The target is a macrolide ABC transporter ATP-binding protein: MIEAKGLRKSFFRNEKSIDVLRDIFLDVRDGDYIAIMGESGSGKSTLMNMIGCLDKPDHGELHLFGKDVRRMSERDLAELRNREIGFVFQSFYLLSGSTAAENVELPMKYAKIPDKERRDRAEALLGGLGLWDRAEHFPSELSGGQRQRVAIARALANRPRLILADEPTGNLDETTRDEVLEIFDDMNKKGVAIVLNTHEKYVAERAGNIKYLKKGRLCDGPS

The starting design is a 65-residue minibinder: QEKEELKEFFEKKIEKLEKHGIDEDEIKDLRELYEEYKNDNDSPRLKAFFKLYFDQYEKLVGDDD

Modelled complex:
């Protein structure tokens, strides 16, 4: 589902080129669970954005679900992301003026789906994540763990084949972290592929395969 | 510079939503989210989220032919 070969990405900062990713090779198959470990600032989020089609590499080959992303229009990419990929962020990014159910509906909001069907699905997703009685609550009324479960429900809204999770437990205490990691384990057992990045070895060890991002490259070992 | 690029990206997208008659309450929610996180060191993550969010509207108002 993801084939990355020789990806490179640089940014200009103060008229100076900064190489963030230098030579990335990554192969993700259906149902895989891969952790990308790296220090803060190592380029984990940049890599996540590229494999999620939110940014384009400067060089290299990237295929997503068998399609060469460099040859796709922005409309085709947006459709692929919306249909096939769910995103989970460290900061949740829940709209504070929207209820939990309304936040889960976001990926479906402008689809040609009746409002009741969309709401029913959002409530079912929340219920499956233990939030049966929280659908009409606003984010300010939820704990950090509950907010992340809302964000996970949002990521699952369109039944994606792939979840990309960017430090998904980084703002959570240990007990809440373990609860969220169990949710990822359950999704993976149901066949959803997961690529998550983290700086925590404990989190990474939940994955069946750990890659290390260091000096712009992915390696199989910590050094 | 990333914060300036984020601001330009966000405002440009908001203007497009306003021209297409998107609900004023939704625009307010998006502006509140932007204001909450604009000064974080997570500009690439926030930009990524807004790109995902705005994809919905472009799908709605794009060519469906």
């Amino acid at each position: 589902m993801i084939e990355a070969k020789g990806l490179r990405k640089s940014f200009f900062r103060n008229e100076k080129s900064i190489d963030v990713l230098r030579d990335i090779f990554l192969d993700v198959r259906d149902g895989d669970y891969i952790a990308i470990m790296g220090e803060s600032g190592s380029g984990k989020s940049t890599l996540m954005n590229m494999i999620g089609c939110l940014d384009k590499p400067d060089h290299g080959e990237l295929h997503l679900f068998g399609k060469d992303v460099r040859r796709m229009s922005e409309r085709d990419l947006a459709e692929l992301r919306n249909r096939e990929i769910g995103f989970v962020f460290q900061s949740f990014y829940l709209l504070s003026g929207s209820t939990a159910a309304e936040n889960v509906e976001l990926p479906m909001k402008y689809a040609k789906i009746p409002d009741k069907e969309r709401r029913d699905r959002a409530e079912a997703l929340l219920g499956g994540l233990g939030l049966w009685d929280r659908a009409e609550h606003f984010p300010s009324e939820l704990s950090g763990g509950q907010r992340q479960r809302v964000a996970i429900a949002r990521a699952l809204a369109n039944r994606p084949r792939l979840i990309l999770a960017d430090e998904p437990t980084g703002n959570l205490d240990e007990t809440t972290r373990d609860e969220v990691l169990e949710i990822f384990d359950d999704m993976n057992k149901k066949g959803v592929a997961i690529v998550l990045n983290t700086h925590e070895k404990y989190v990474a060890e939940r994955a069946g395969n750990i890659k290390y991002l260091k000096k712009g490259r992915l390696c199989d070992g910590p050094s | 510079q990333e914060k300036e690029e984020l601001k330009e990206f966000f405002e440009k997208k908001i203007e497009k939503l306003e021209k297409h008659g998107i609900d004023e309450d939704e625009i307010k929610d998006l502006r509140e989210l932007y204001e909450e996180y604009k000064n974080d060191n997570d500009s690439p993550r926030l930009k990524a989220f807004f790109k995902l969010y705005f994809d919905q509207y472009e799908k709605l108002v794009g060519d469906d032919d």

The target site combines nonpolar and aromatic residues, including L54, F87, F89, Y93, L95 and Y110, with charged ones such as R75, R81, K109 and D166. The binder initially covers it with its second and third helices. All structures and binding effects described here come from computation, and experiments might tell a different story. Each candidate is made from the incumbent, the best design so far, and compared with it. Edits carry forward only when a candidate becomes the incumbent.

## Candidate 1

I22F+E26Y makes predicted binding much weaker. Binder I22 rests against target Y110, whereas F22 finds no stable partner. Binder Y26 hydrogen-bonds to target K109 but gives up the glutamate's salt bridge to that lysine and its hydrogen bond to Y110. Either edit could be responsible.

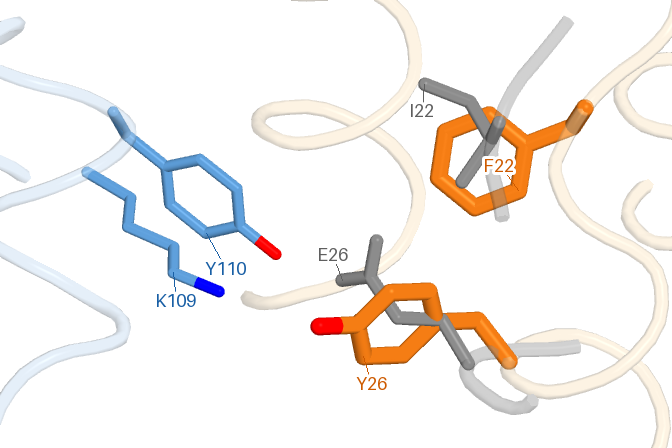
I22F and E26Y near target K109 and Y110, with old side chains gray, new ones orange and target residues blue. The close-ups each come from a single predicted structure, whose polar contacts are dashed; a bond that most other predictions lack is treated as absent in the text.

## Candidate 2

With Y57I+L60F, predicted binding is about the same. Both new side chains still lie against target Y110, although isoleucine cannot make the hydrogen bond of binder Y57. Nonpolar contact may be enough here.

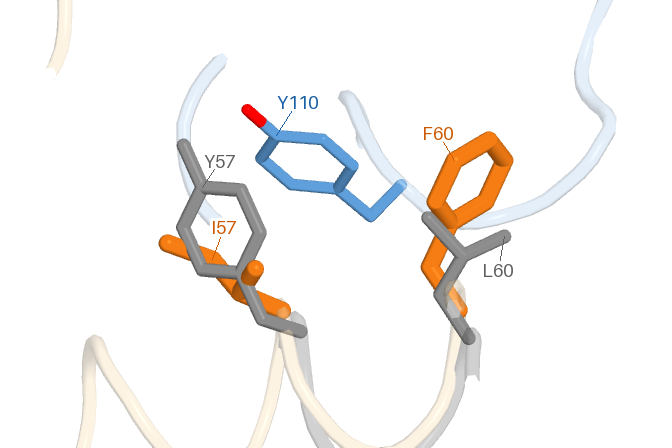
Y57I and L60F beside target Y110.

## Candidate 3

R45Q+Q56E+Y57E gives weaker predicted binding. Binder Q45 touches target F89, Y93 and D166 but lacks the arginine's salt bridge to D166 and hydrogen bond to target S45. Neither new glutamate makes a firm contact, and the binder shifts, with positions 57 and 60 leaving target Y110. Uncovering that ring may contribute.

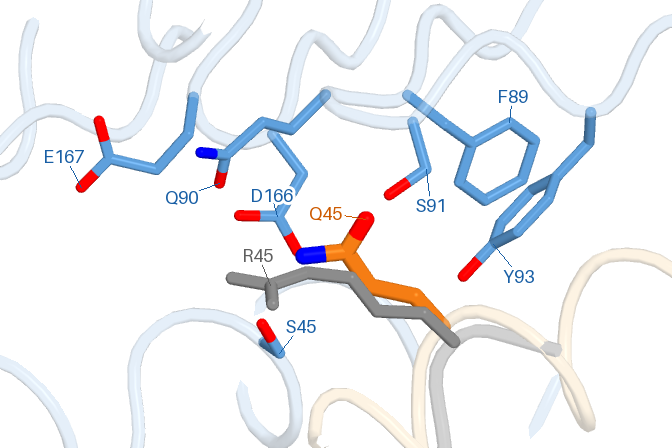
R45Q among target S45, F89, Y93 and D166.

## Candidate 4

R45S+Y57Q+D63Q leaves predicted binding essentially unchanged. The new serine gives up the salt bridge to target D166 and hydrogen-bonds to Y93. Binder Q57 stays against target Y110, and binder Q63 gains a hydrogen bond to target K112. The arginine appears replaceable, at least in this combination.

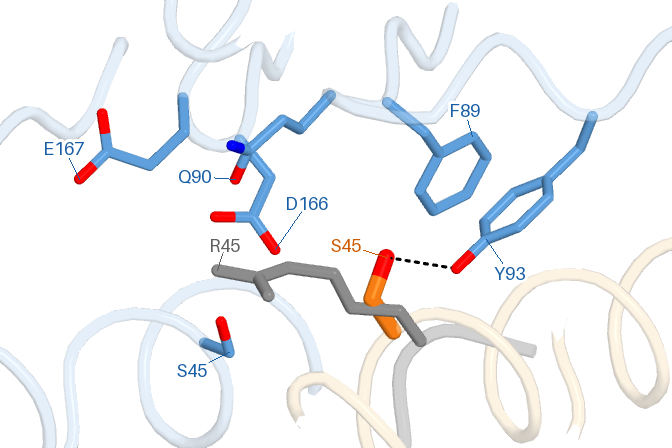
R45S near target S45, Y93 and D166.

## Candidate 5

Predicted binding is much weaker for R45E+A48F+L52E. The binder cannot be placed reliably, so only the old contacts offer clues. Binder E45 would face the like charge of target D166, F48 might crowd target F89, and E52 would bring charge into the hydrophobic patch of target L54, F87 and F89.

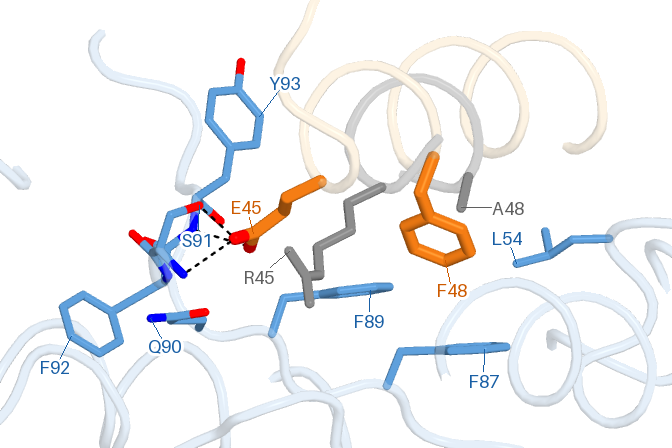
R45E and A48F with target L54, F87, F89 and Y93.

## Candidate 6

Y37H+R45Q gives stronger predicted binding and becomes the incumbent. Binder H37 keeps contact with target Y93 while letting go of S91. Binder Q45 replaces the salt bridge with hydrogen bonds to target D166 and the Q90 backbone, and also touches F89. An amide, both donor and acceptor, plausibly suits this polar spot. However, it lacks these bonds in candidate 3, and its effect is not separated from that of Y37H.

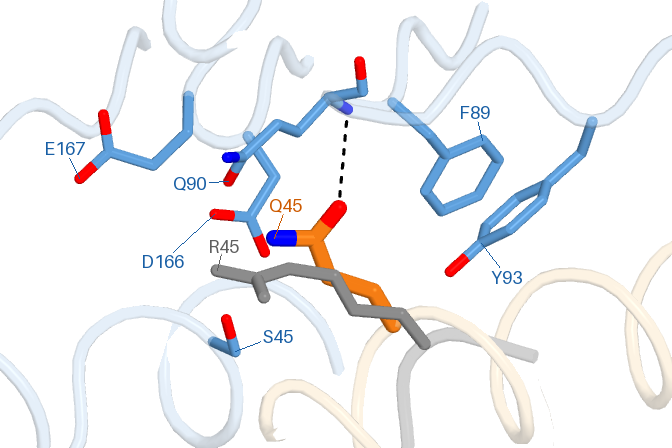
R45Q beside target F89, Q90, Y93 and D166.

## Candidate 7

After P44W+F49I+K51V, predicted binding is weaker. Binder W44 touches target S45 and N49, but the backbone hydrogen bond to N49 disappears. Binder I49 meets target F89 and Y93 without an aromatic ring, and V51 forfeits the salt bridge to target E74. Any of these losses could matter.

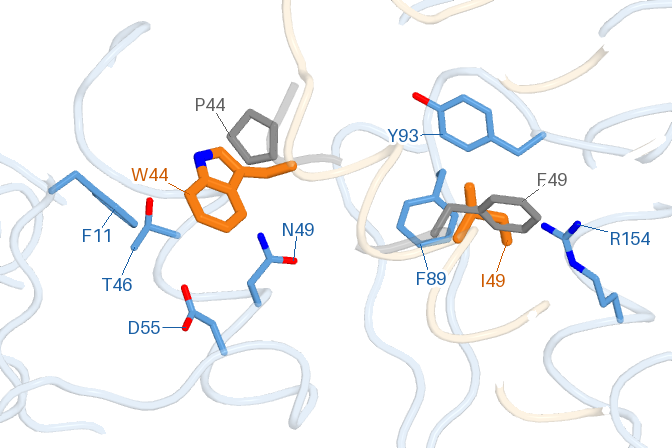
P44W and F49I near target N49, F89 and Y93.

## Candidate 8

E2D+L52F+L60Q has no clear effect on predicted binding. Binder D2 retains the salt bridge to target R13, and F52 reaches beyond target L54 and F87 to R81, I85 and G86. Binder Q60 trades packing against target K109, Y110 and K112 for a hydrogen bond to the Y110 backbone. Gains and losses may cancel.

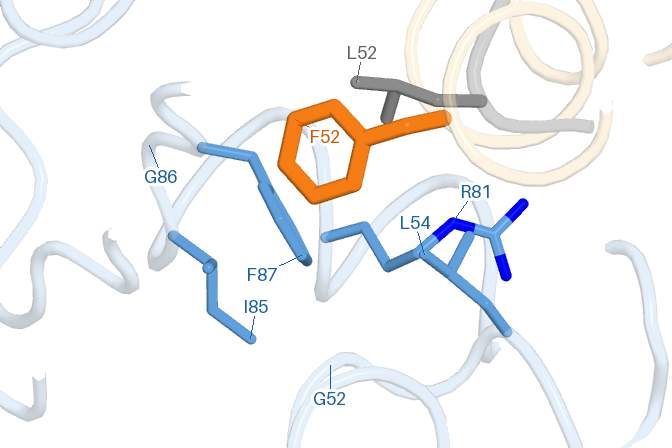
L52F among target L54, R81, I85, G86 and F87.

## Candidate 9

For E26R+L52F+G62L, predicted binding is weaker. Binder F52 keeps the leucine's partners, and position 62 still has no lasting contact. Where binder E26 only grazes target Y110, R26 sets a positive charge near target K109, making repulsion a plausible cause.

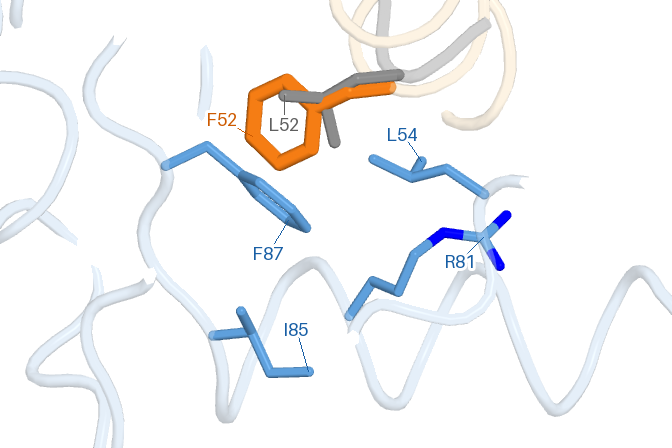
L52F beside target L54 and F87.

## Candidate 10

F49H+L52W+K59H weakens predicted binding. Binder H49 adds a hydrogen bond to the target Y93 backbone, and H59 settles against target Y110 and K112. Binder W52 keeps target F87 but leaves L54 for L106, P107 and R154. The new contacts may not repay a more polar ring at 49 and extra bulk at 52.

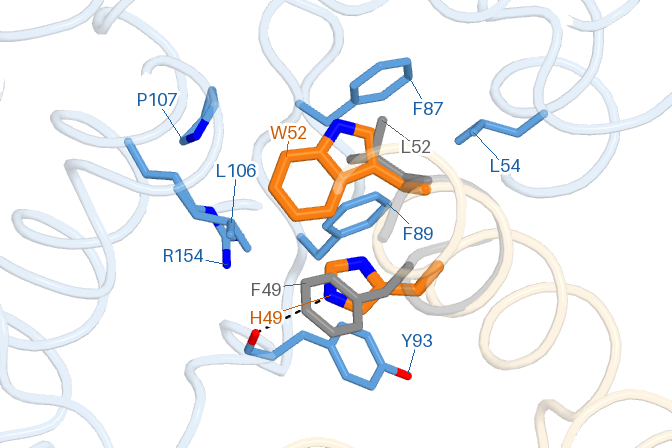
L52W and F49H with target F87, F89, Y93 and R154.

## Candidate 11

With P44Q+L46N, predicted binding is weaker. Binder Q44 keeps its backbone hydrogen bond to target N49 but loses the proline's contact with target S45. Binder N46 still touches and hydrogen-bonds to target Y93, though an amide probably covers that ring less well than leucine. Between them, binder Q45 loses its bond to the target Q90 backbone.

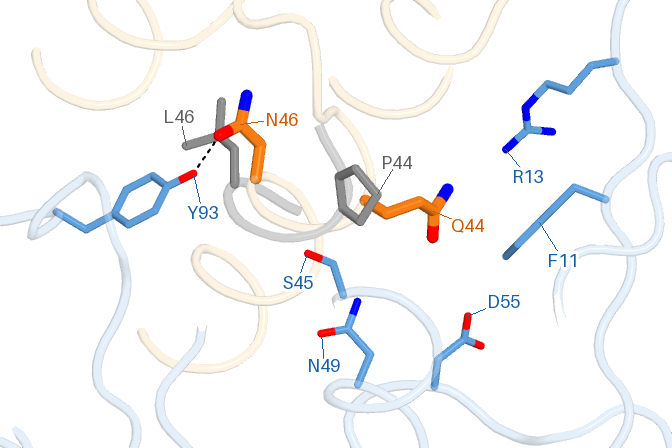
P44Q and L46N near target S45, N49 and Y93.

## Candidate 12

L52I+Q56D+G62E makes predicted binding stronger, and this candidate takes over as incumbent. Binder I52 retains target L54 and F87, and D56 retains target Y110. Binder E62 forms a salt bridge with target R75, where glycine has no partner. That charge pair is an appealing explanation, although the edits arrive together and the binder's ends also gain contacts with target R13, N14 and K112.

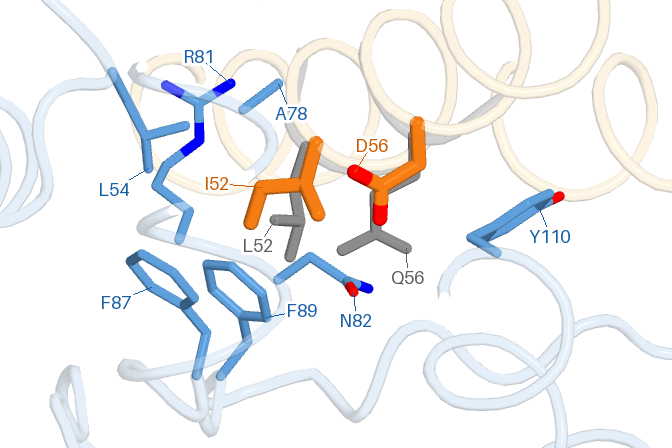
L52I and Q56D with target L54, N82, F87 and Y110.

## Candidate 13

F49L+Y57R yields far weaker predicted binding. Binder L49 holds on to target Y93 but no longer reaches F89, suggesting that phenylalanine spans the two rings better. Binder R57 still touches target Y110, yet brings positive charge to a lysine-bearing stretch of the target, which may add to the cost.

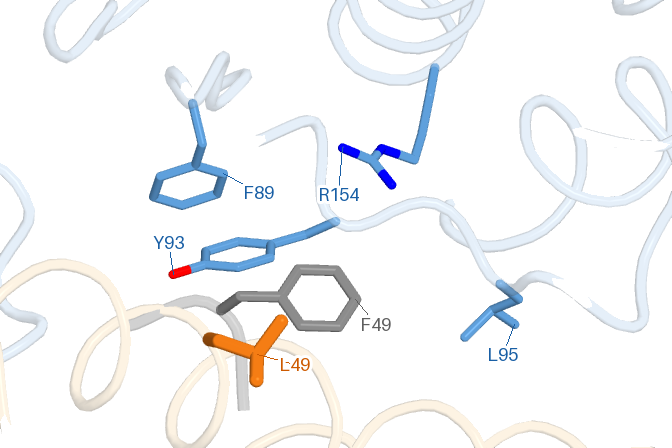
F49L beside target F89 and Y93.

## Candidate 14

Predicted binding is far weaker with E2L+D29N+I52F. Binder L2 gains packing with target R13, N29 adds a hydrogen bond to target S98, and F52 extends to target R81, I85 and G86. These gains do not explain the result. Elsewhere binder K51 loses its salt bridge to target E74, so the larger ring may disturb its neighbours.

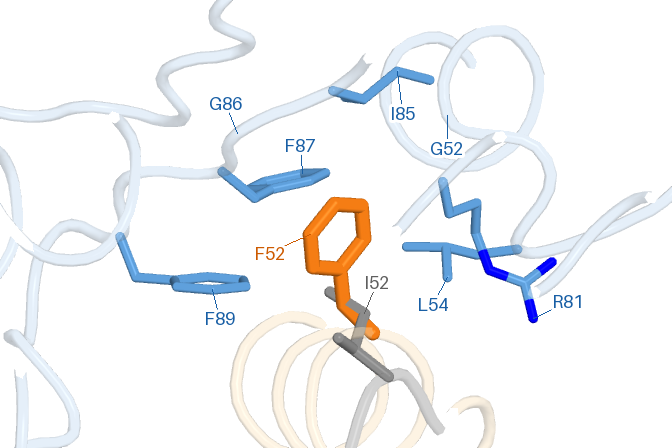
I52F among target L54, R81, I85 and F87.

## Candidate 15

K19E+P44M+K59I leads to much weaker predicted binding. Binder position 19 stays out of contact, and M44 adds packing with target T46 but drops the backbone hydrogen bond to N49. Binder I59 keeps target R75 and exchanges E79 for A78. Removing two lysines and adding a glutamate makes an acidic binder more negative, which may hurt, but the contacts reveal no clear cause.

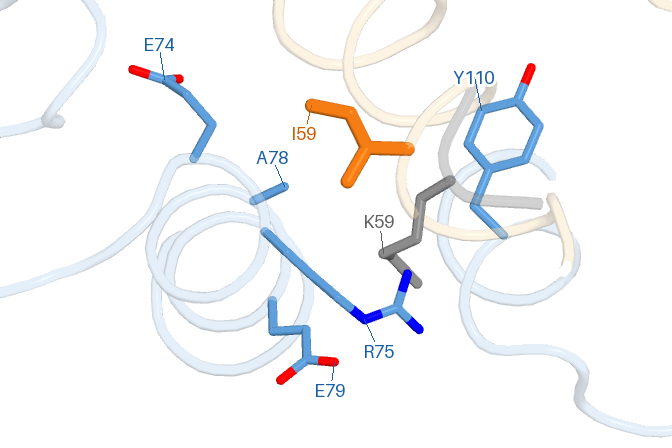
K59I near target R75, A78 and E79.

## Candidate 16

After D29I+Q45Y, predicted binding is much weaker. Binder I29 still rests on target L95 and G97 but loses the hydrogen bond to the G97 backbone. Binder Y45 keeps a bond to target D166 and loses the one to Q90. The whole binder shifts, perhaps to accommodate the tyrosine.

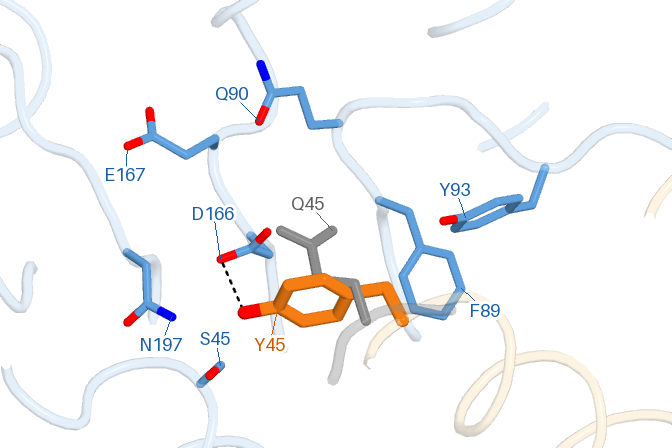
Q45Y among target S45, F89, Q90, Y93 and D166.

## Candidate 17

E32D+D40M+E62L results in weaker predicted binding. Binder D32, one carbon shorter than glutamate, loses the hydrogen bond to target S96, and M40 finds no partner. Binder L62 cannot keep the salt bridge to target R75. The two lost polar links are likely contributors.

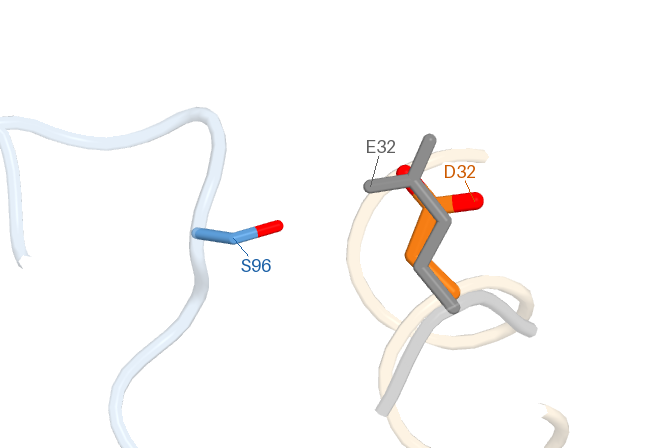
E32D beside target S96.

## Candidate 18

With D42Q+P44M+Y53L, predicted binding is stronger, and the candidate becomes the incumbent. Binder D42 hydrogen-bonds to target S45 but sits near the like charge of D166, whereas neutral Q42 bonds to target Q90 and S91. Binder M44 lies against target S45 and T46, and L53 touches target Y110 without the tyrosine's hydrogen bond. Relief of repulsion is a reasonable inference, though no edit is isolated. P44M also appears in candidate 15, so it does not ensure a gain.

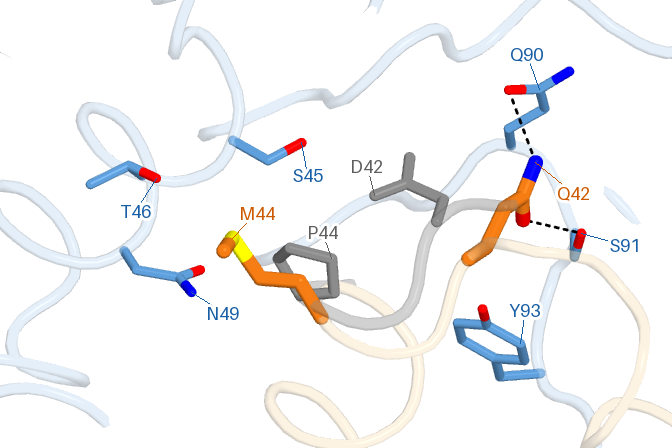
P44M and D42Q near target S45, T46, Q90 and S91.

## The resulting design

Candidate 18 is the best design overall, carrying Y37H+D42Q+P44M+R45Q+L52I+Y53L+Q56D+G62E. Its interface is modelled with confidence, and its predicted binding is far stronger than that of the starting design.

Its sequence is: QEKEELKEFFEKKIEKLEKHGIDEDEIKDLRELYEEHKNDNQSMQLKAFFKILFDDYEKLVEDDD

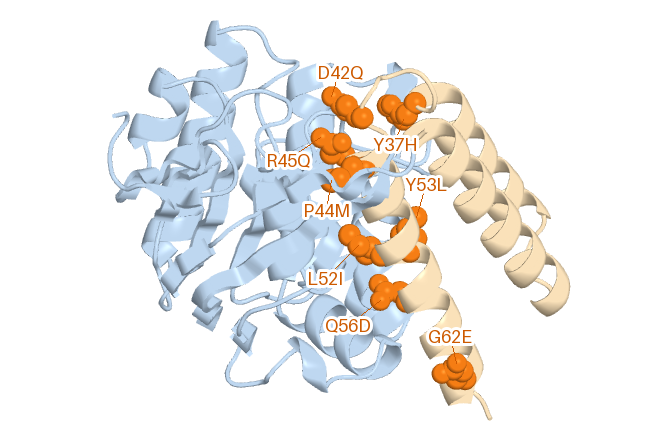
The final complex, with the target pale blue, the binder pale orange and side chains that differ from the start as orange spheres.

Because every candidate combines edits, the preferences of single positions remain inferences. The predictions favor a hydrophobic centre on the binder's third helix: leucine at 46 and phenylalanine at 49 against target Y93, with F49 also reaching F89, and a compact aliphatic residue at 52 against target L54 and F87. Uncharged side chains at 53 and 57 cover target Y110, while neutral amides at 42 and 45 suit the region around target S45, Q90 and D166.

Around that centre, the predictions favor acidic binder residues: D29 and E32 to hydrogen-bond with the target loop from S96 to S98, and E26, D55 and E62 to pair with target K109, R81 and R75, respectively. Binder K51 supplies the opposite charge for target E74. They argue against replacing binder F49, placing a positive charge at 26, putting any charge at 52 or 57, or adding aromatic bulk at 45 or 52, even when it touches more of the target.